A protein surface that combines an open β-strand edge with exposed hydrophobic side chains poses a double chemical problem. The strand's backbone needs hydrogen-bond partners in the right register, while the nonpolar patch needs a cover of matching shape. Our site has both features, with polar loops and helices around its rim. It belongs to the B3 domain-containing protein At5g57720-like isoform X1 of Salvia splendens, and the binder is a 73-residue minibinder. Every structure and effect described here comes from computational prediction, and no binding has been measured.

Target sequence: MSSHYVPAHVIPAFSKHYSVYHDREFLDIPRKWVSRHGHRTPDSCTLELVNGLQWSVHLTKSRYVTWCFDGGWSEFVRGARIEPNDFLVFLYNGDGVFQVLRFNDQGWMPMRDLTSVEDLAMQLRRDGDTSSDDTGVER

Starting binder: SAFFSNFKEFAESFFENFGLPEDFKEEAKKLLKELKSDDEEVKEKASKKISKLMKKYFKEKFEKNGGDVTFKF

Modelled complex:
């Protein structure tokens, strides 16, 4: 139909290192990504972590400055517990949905991002149990 | 619509489709087997190792391409 469709086998992506100095309130989208894919990106977007948690964000589109996620971005940063120097990969699945991979400064995705809410609650309970026995925690 | 629905699916897709260096392929097979283990500690350690490989791959790919890449499957 239209050359604006992204084929099912093609995933536009970009990366960002999260900077507490620049990215706390909004996140600029790389200019090349916008040039190539911005026309297929709606103003209302969804950011989804690997475990399925989602946040709604607004994409501000400007002729004059770099496009950015703004409305909802700080909620995502806080809710996903994004930390300074986290490496973020945004995989665009179309229709405003970005799957976000977050790698911490130790080099891996935090286990919370990989864990369902149910399993996380169980893990937190186990951690609480081991805090009463210091010799059991150090394994 | 979703590219993947959980980490295990993504890890499998990643190793199959994203062109890892040949010298990592045997380690990848081992790590994917460990992700399916009944031992939670084994799974967690495998998850961290797979994540480190993913981070290295993505950083190198984006650095070579100016911060954006289009992946094909």
């Amino acid at each position: 139909m239209s050359s604006h469709y992204v084929p099912a086998h093609v995933i536009p992506a970009f990366s960002k290192h999260y900077s507490v100095y620049h990215d706390r309130e909004f996140l600029d989208i790389p200019r090349k990504w916008v040039s190539r894919h911005g026309h297929r990106t709606p103003d209302s977007c969804t950011l989804e972590l690997v475990n399925g948690l989602q946040w709604s964000v607004h994409l501000t589109k400007s002729r004059y400055v770099t496009w950015c996620f703004d409305g909802g971005w700080s909620e995502f940063v806080r809710g996903a517990r994004i930390e300074p120097n986290d490496f973020l990969v945004f995989l665009y699945n179309g229709d405003g949905v970005f799957q976000v991979l977050r790698f911490n400064d130790q080099g891996w995705m935090p286990m919370r991002d990989l864990t369902s809410v149910e399993d996380l609650a169980m893990q937190l309970r186990r951690d609480g149990d081991t805090s009463s026995d210091d010799t059991g925690v150090e394994r | 619509s979703a590219f993947f629905s959980n980490f295990k699916e993504f890890a499998e897709s990643f190793f199959e489709n994203f062109g890892l260096p040949e010298d990592f392929k045997e380690e990848a097979k081992k790590l994917l087997k460990e992700l399916k283990s009944d031992d939670e500690e084994v799974k967690e350690k495998a998850s961290k190792k797979i994540s480190k490989l993913m981070k290295k791959y993505f950083k190198e790919k984006f650095e070579k391409n100016g911060g954006d890449v289009t992946f094909k499957f």

In the starting model, the binder's C-terminal strand pairs with the target backbone at His9, Ile11 and Ala13. Its third helix lies across the target's sheet and reaches target Trp108 and Met111, while its first helix contributes Phe7 and Phe10. Each variant is compared with the parent, meaning the best design so far, and all mutations are in the binder.

K59E is predicted to leave binding essentially unchanged. Lys59, in the third helix, rests against target Phe87, and glutamate does the same. Since reversing the charge matters so little, this contact probably uses the hydrocarbon stem that both side chains share.

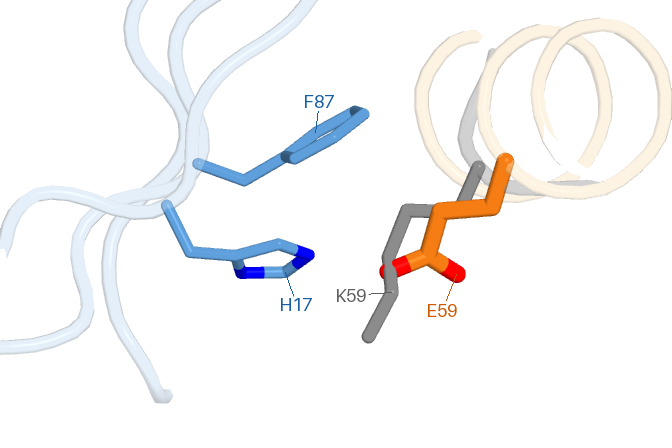
K59E beside target His17 and Phe87, with the old side chain gray, the new one orange and target residues blue. Dashes in these pictures mark polar contacts in a single prediction; the description keeps to bonds found in a majority of the models.

S47N/K59V is predicted to impair binding. Valine keeps the contact with target Phe87. Earlier in the same helix, Ser47 only grazes target Met111 and Leu114, whereas asparagine presses against them. An amide may be poorly satisfied among these nonpolar groups, although this pair alone cannot tell us which mutation is responsible.

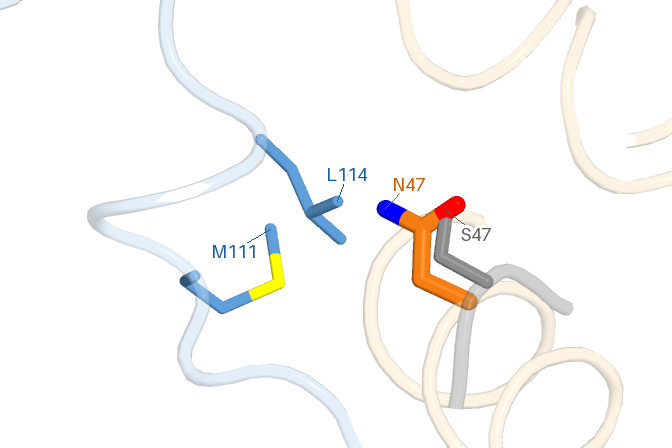
S47N with target Met111 and Leu114.

For G67N, the model predicts no appreciable change in binding. Gly67, in the loop before the binder's strand, has little contact with the target, while asparagine hydrogen-bonds to the backbone and side chain of target Ser15. Binder Phe4 meanwhile loses its backbone bond to target Gln99. New hydrogen bonds need not bring a net gain, since water already offers exposed groups good partners.

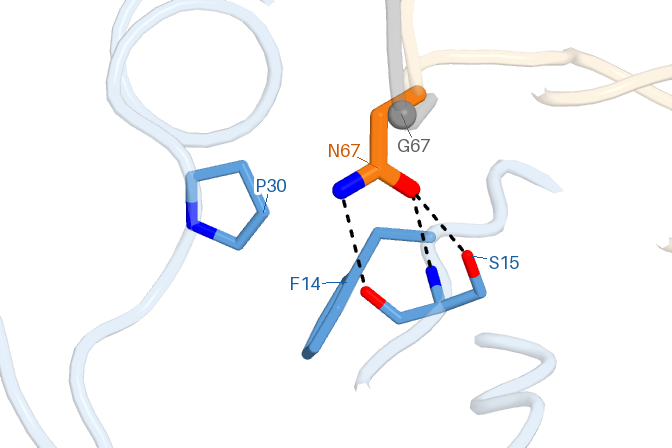
G67N near target Phe14, Ser15 and Pro30.

F7Y/S47A/K48R/F62K is predicted to impair binding severely. The complex can no longer be modelled reliably, so we can reason only from the parent. There, binder Phe7 meets target Met109 and Leu114, Lys48 lies against target Trp108, and Phe62 covers target Ala13, Phe14, Ser15 and Val89. Putting a charge in place of that last ring is a plausible cause, but it is not isolated.

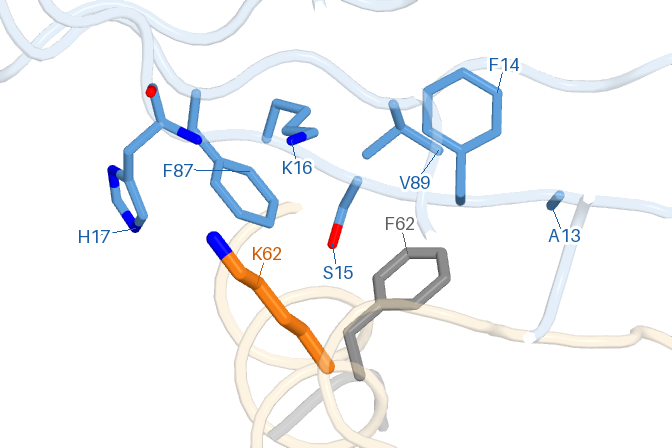
F62K with the target stretch from Ala13 to His17, plus Phe87 and Val89.

A large loss of binding is also predicted for F10I/F58D, which leaves the binder's placement uncertain. In the parent, Phe10 touches target Leu101, and Phe58 sits on target Val89, Leu101 and Phe103. Burying a carboxylate there would strip away its water without supplying a partner, and the smaller isoleucine could add to the damage.

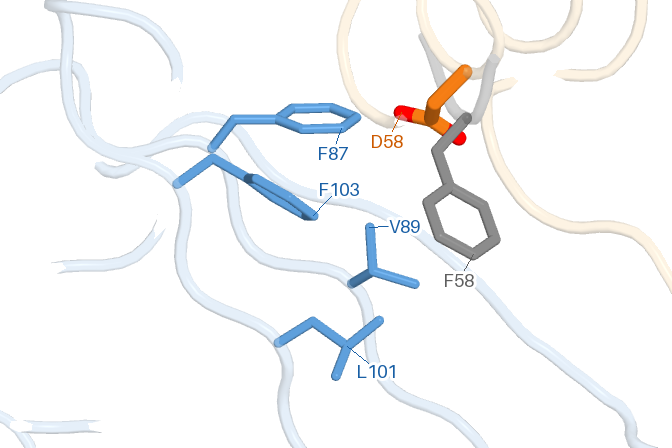
F58D overlaid on the parent's pose, with target Phe87, Val89, Leu101 and Phe103.

E44A/K55R leaves predicted binding about where it was. Shortening Glu44 in the third helix removes most of its contact with target Met111. Arg55 lies along target Phe87, Phe103 and Gly107 as lysine does, but lacks lysine's hydrogen bond to the backbone of target Asn104. Neither lost interaction appears essential.

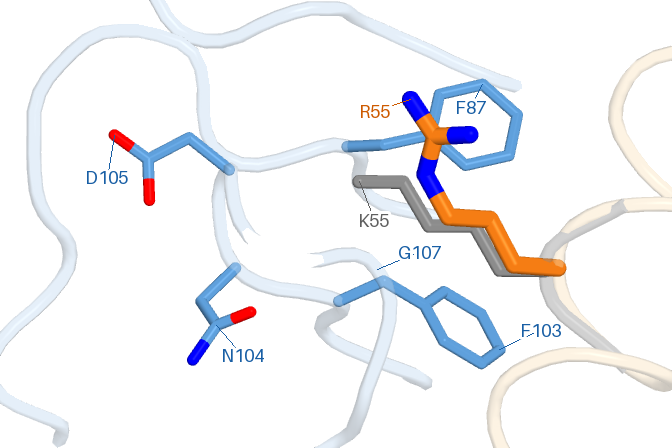
K55R among target Phe87, Phe103, Asn104, Asp105 and Gly107.

With F7L/S47A/K59F/K72L, the prediction is impaired binding. Leu7 keeps target Leu114 but no longer reaches Met109, Ala47 makes no lasting contact, and binder Phe4 leaves target Gln99. Phe59 adds a contact with target His17, and Leu72 one with target Val10. The added hydrophobic contacts may fail to compensate for a looser fit around the first helix.

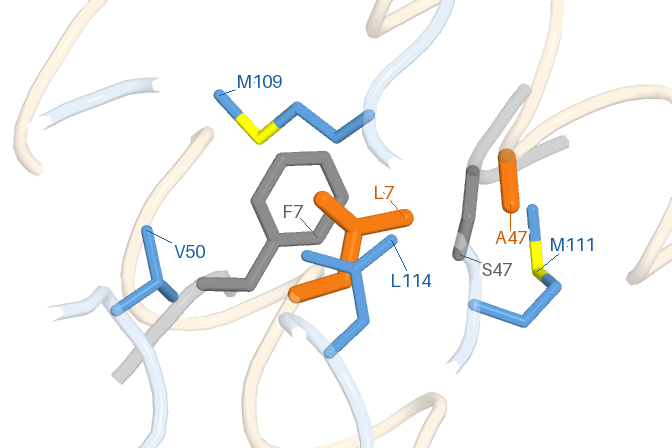
F7L and S47A with target Val50, Met109, Met111 and Leu114.

F4W/E44D/F62Y/F71Y is predicted to impair binding greatly. The binder shifts position, Trp4 loses target Gln99, Asp44 scarcely reaches target Met111, and Tyr62 retains only a slight contact with target Ser15. Phe71 pairs with the backbone of target Ile11 and lays its ring on target Ala13 and Leu91, but Tyr71 holds none of these. Snug nonpolar sites may have no room for tyrosine's hydroxyl, though the shift makes individual causes hard to separate.

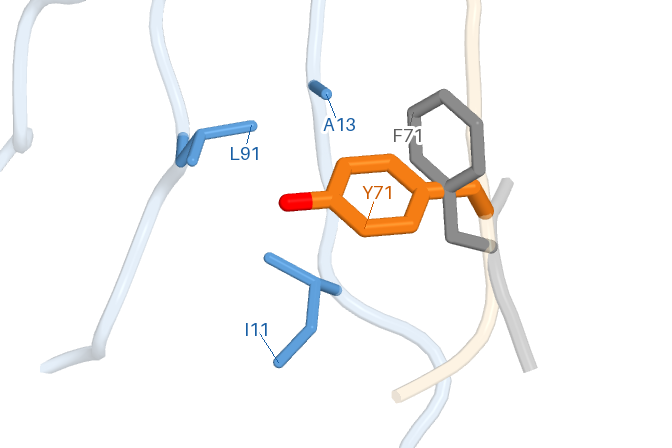
F71Y with target Ile11, Ala13 and Leu91.

S47A/F73V is predicted to improve binding, and it becomes the parent. At the binder's C-terminus, Val73 keeps the backbone bond to target His9 and the contact with target Ile11, and now nestles against His9 as well. A β-branched residue favors an extended backbone, which may steady the end of the paired strand. Ala47 stays at the edge of target Met111 and Leu114 and is a better helix former than serine. Either mutation could supply the gain.

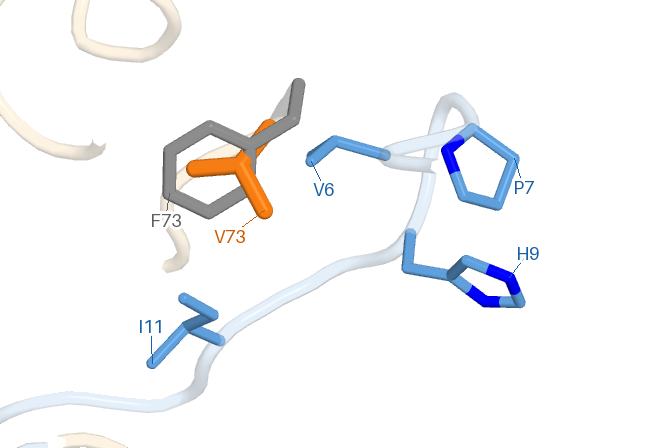
F73V beside target Val6, Pro7, His9 and Ile11.

Predicted binding is impaired by S1T/F7D. Thr1 gains a backbone hydrogen bond to target Asn93, but Asp7 gives up the hold that phenylalanine has on target Val50, Met109 and Leu114. A short, charged side chain is a poor cover for that patch, which makes F7D the likelier cause.

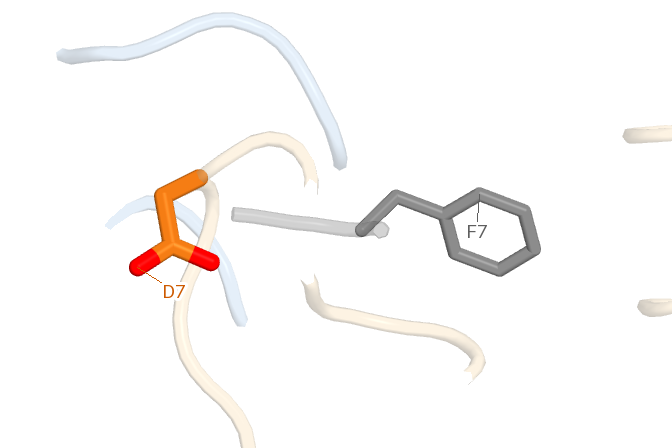
F7D with the parent overlaid on the new pose, where no target residue is near enough to be drawn.

N6D is predicted to have little effect on binding. Asn6, in the first helix, makes a backbone hydrogen bond with target Val50, whereas aspartate only brushes target Val50, Asn51 and Ser116. That bond therefore seems to contribute little.

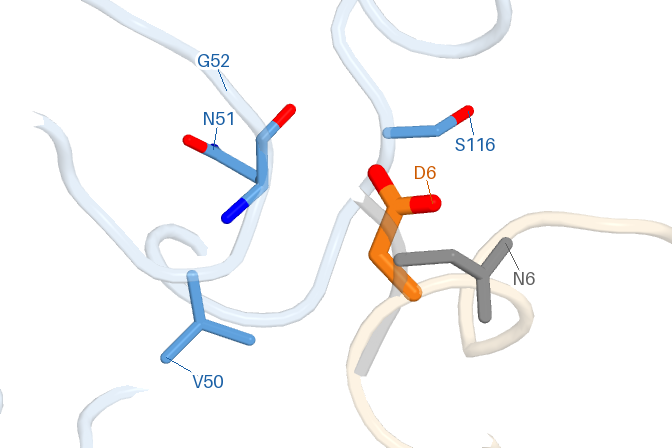
N6D near target Val50, Asn51, Gly52 and Ser116.

The model predicts that A2N/E44L impairs binding. Ala2 lies loosely near target Glu48 and Gln99, while Asn2 bonds through its backbone to target Asp119. Leu44 has less contact with target Met111 than glutamate does. Binder Phe7 also loses target Val50 and Met109, which Phe10 picks up. This rearrangement of the first helix may be costly, but the contacts do not settle the matter.

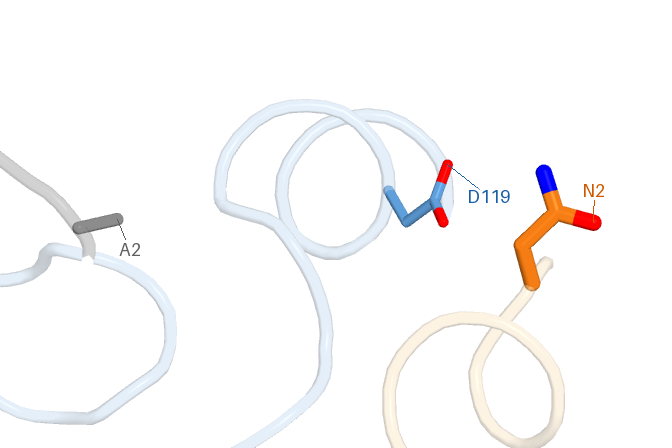
A2N and target Asp119, with the parent overlaid on the new pose.

F3I/S5M/N17V/T70S is likewise predicted to impair binding. Ile3 keeps target Asn93 but loses the ring's contact with Gln99. Met5 only skims the target loop around Asn51, and position 17 stays clear of the interface. In the strand, Ser70 preserves the hydrogen bond to target His37 but loses target Val10, presumably for want of threonine's methyl group. Small packing losses may be adding up.

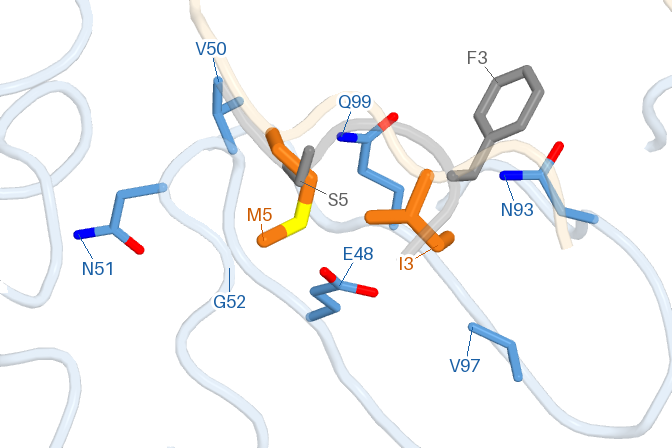
F3I and S5M with target Glu48, Val50, Asn51, Gly52, Asn93, Val97 and Gln99.

K59V alone is predicted to be neutral for binding. Valine still meets target Phe87, as lysine, glutamate and phenylalanine all do at this position. The result points to S47N as the liability in the earlier pair, with the caution that the parent has since changed.

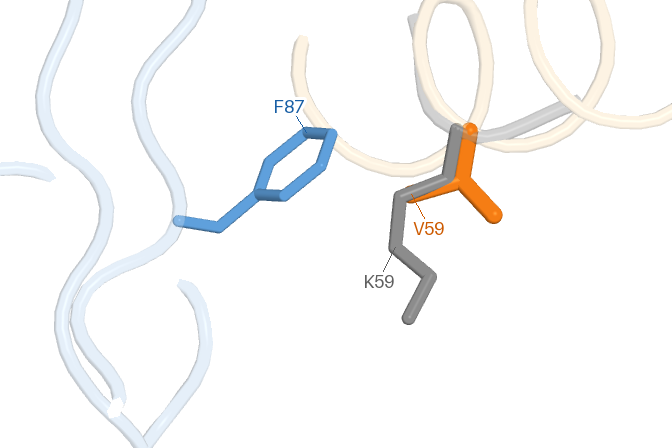
K59V next to target Phe87.

For A2H/F4H/F62Y/T70M, the prediction is sharply impaired binding. His2 reaches target Asp119, and His4 trades target Gln99 for hydrogen bonds to the backbone at target Asn51 and Leu114. However, Tyr62 keeps only target Ser15, and Met70 loses both target Val10 and the bond to His37. Every variant that replaces Phe62 fares much worse, which suggests that this ring matters, although none changes it alone.

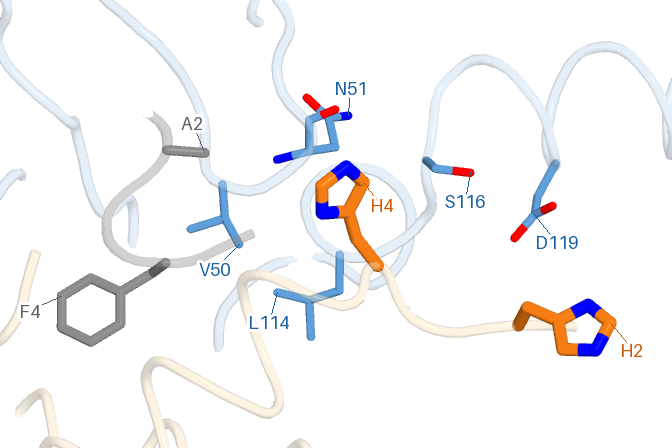
F4H and A2H with target Val50, Asn51, Leu114, Ser116 and Asp119, the parent overlaid on the new pose.

F3D is predicted to improve binding and is carried forward. Phe3, in the N-terminal loop, lies against the polar target residues Asn93 and Gln99. Asp3 instead hydrogen-bonds to target Ser116 through both backbone and side chain, and its backbone also bonds to target Asp119. Binder Phe4 now settles on target Met111, Leu114 and Thr115. The single mutation thus appears to reseat the N-terminus, matching a carboxylate with a hydroxyl and a ring with a largely nonpolar surface. Compare F7D, where aspartate replaces a ring that already has hydrophobic partners.

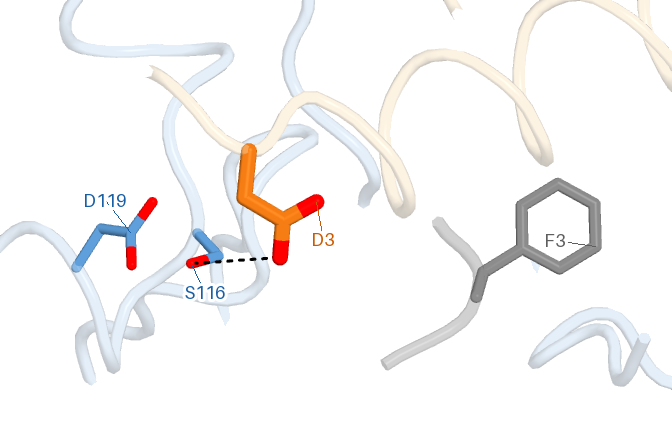
F3D with target Ser116 and Asp119, the parent overlaid on the new pose.

Little change in binding is predicted for D68Y. Asp68, at the start of the strand, forms a salt bridge with target Arg36. Tyrosine gives this up, lies against target Lys32, Trp33, Arg36 and His37, and hydrogen-bonds to His37, while binder Thr70 loses its own bond to that residue. The exchange looks roughly even.

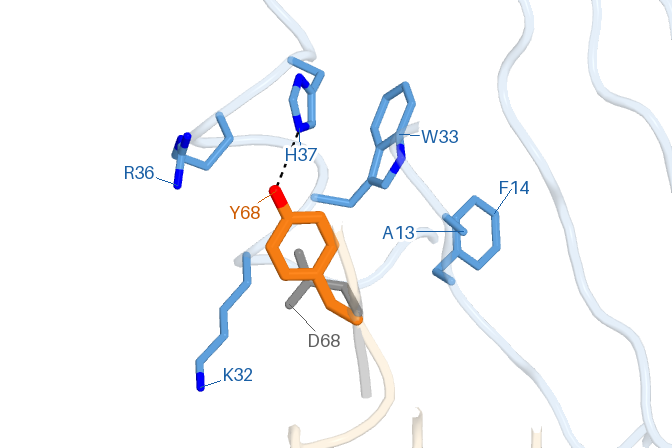
D68Y among target Ala13, Phe14, Lys32, Trp33, Arg36 and His37.

F4L/N6P/S13N/A28M is predicted to improve binding and replaces the parent. Leu4 keeps phenylalanine's contacts with target Met111, Leu114 and Thr115. Where Asn6 touches target Asn51, Pro6 also fits against target Val50 and Ser116. Proline suits the first turn of a helix and may stiffen this segment. Positions 13 and 28 make no sustained contact with the target before or after, so any effect of theirs is probably indirect. The credit belongs to the set as a whole.

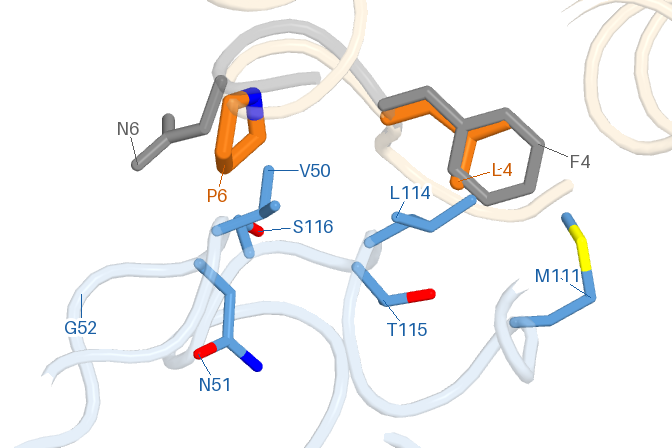
F4L and N6P with target Val50, Asn51, Gly52, Met111, Leu114, Thr115 and Ser116.

The best design overall is therefore F3D/F4L/N6P/S13N/A28M/S47A/F73V. It is predicted to bind far better than the starting design, and its interface is modelled with confidence.

Final binder: SADLSPFKEFAENFFENFGLPEDFKEEMKKLLKELKSDDEEVKEKAAKKISKLMKKYFKEKFEKNGGDVTFKV

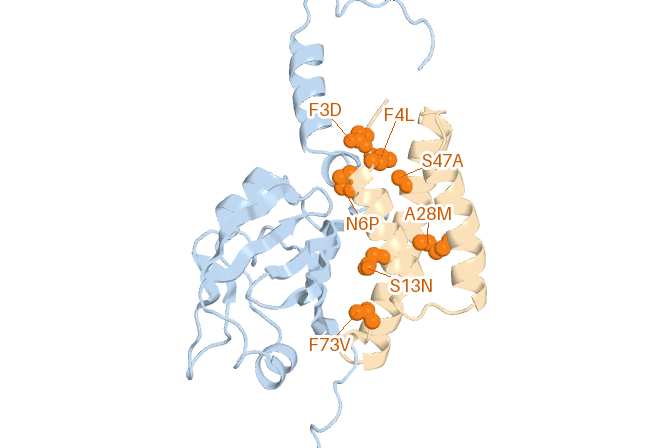
The final complex, with the target pale blue, the binder pale orange and side chains that differ from the start as orange spheres.

For this target, the predictions favor a paired strand beside a hydrophobic core. Binder positions 69, 71 and 73 supply backbone bonds to target Ala13, Ile11 and His9, with a compact valine at 73 and threonine at 70 serving target Val10 and His37. The best models keep phenylalanine at 7 for target Val50, Met109 and Leu114, at 10 and 58 for the sheet around target Leu101, and at 62 and 71 near target Ala13. Charged or hydroxyl-bearing replacements among these rings accompany predicted losses, though always alongside other mutations.

Toward the N-terminus, the predictions favor aspartate at binder position 3 for target Ser116, the only gain traced to a single mutation. They also favor a hydrophobic residue at 4 against target Met111 and Leu114, and proline at 6 beside target Val50 and Asn51. Position 47 appears to suit a small side chain such as alanine better than an amide. Positions 59, 67 and 68 accept quite different chemistry with little predicted effect, and extra contacts at the rim do not appear worth any disturbance of the aromatic core or the strand pairing.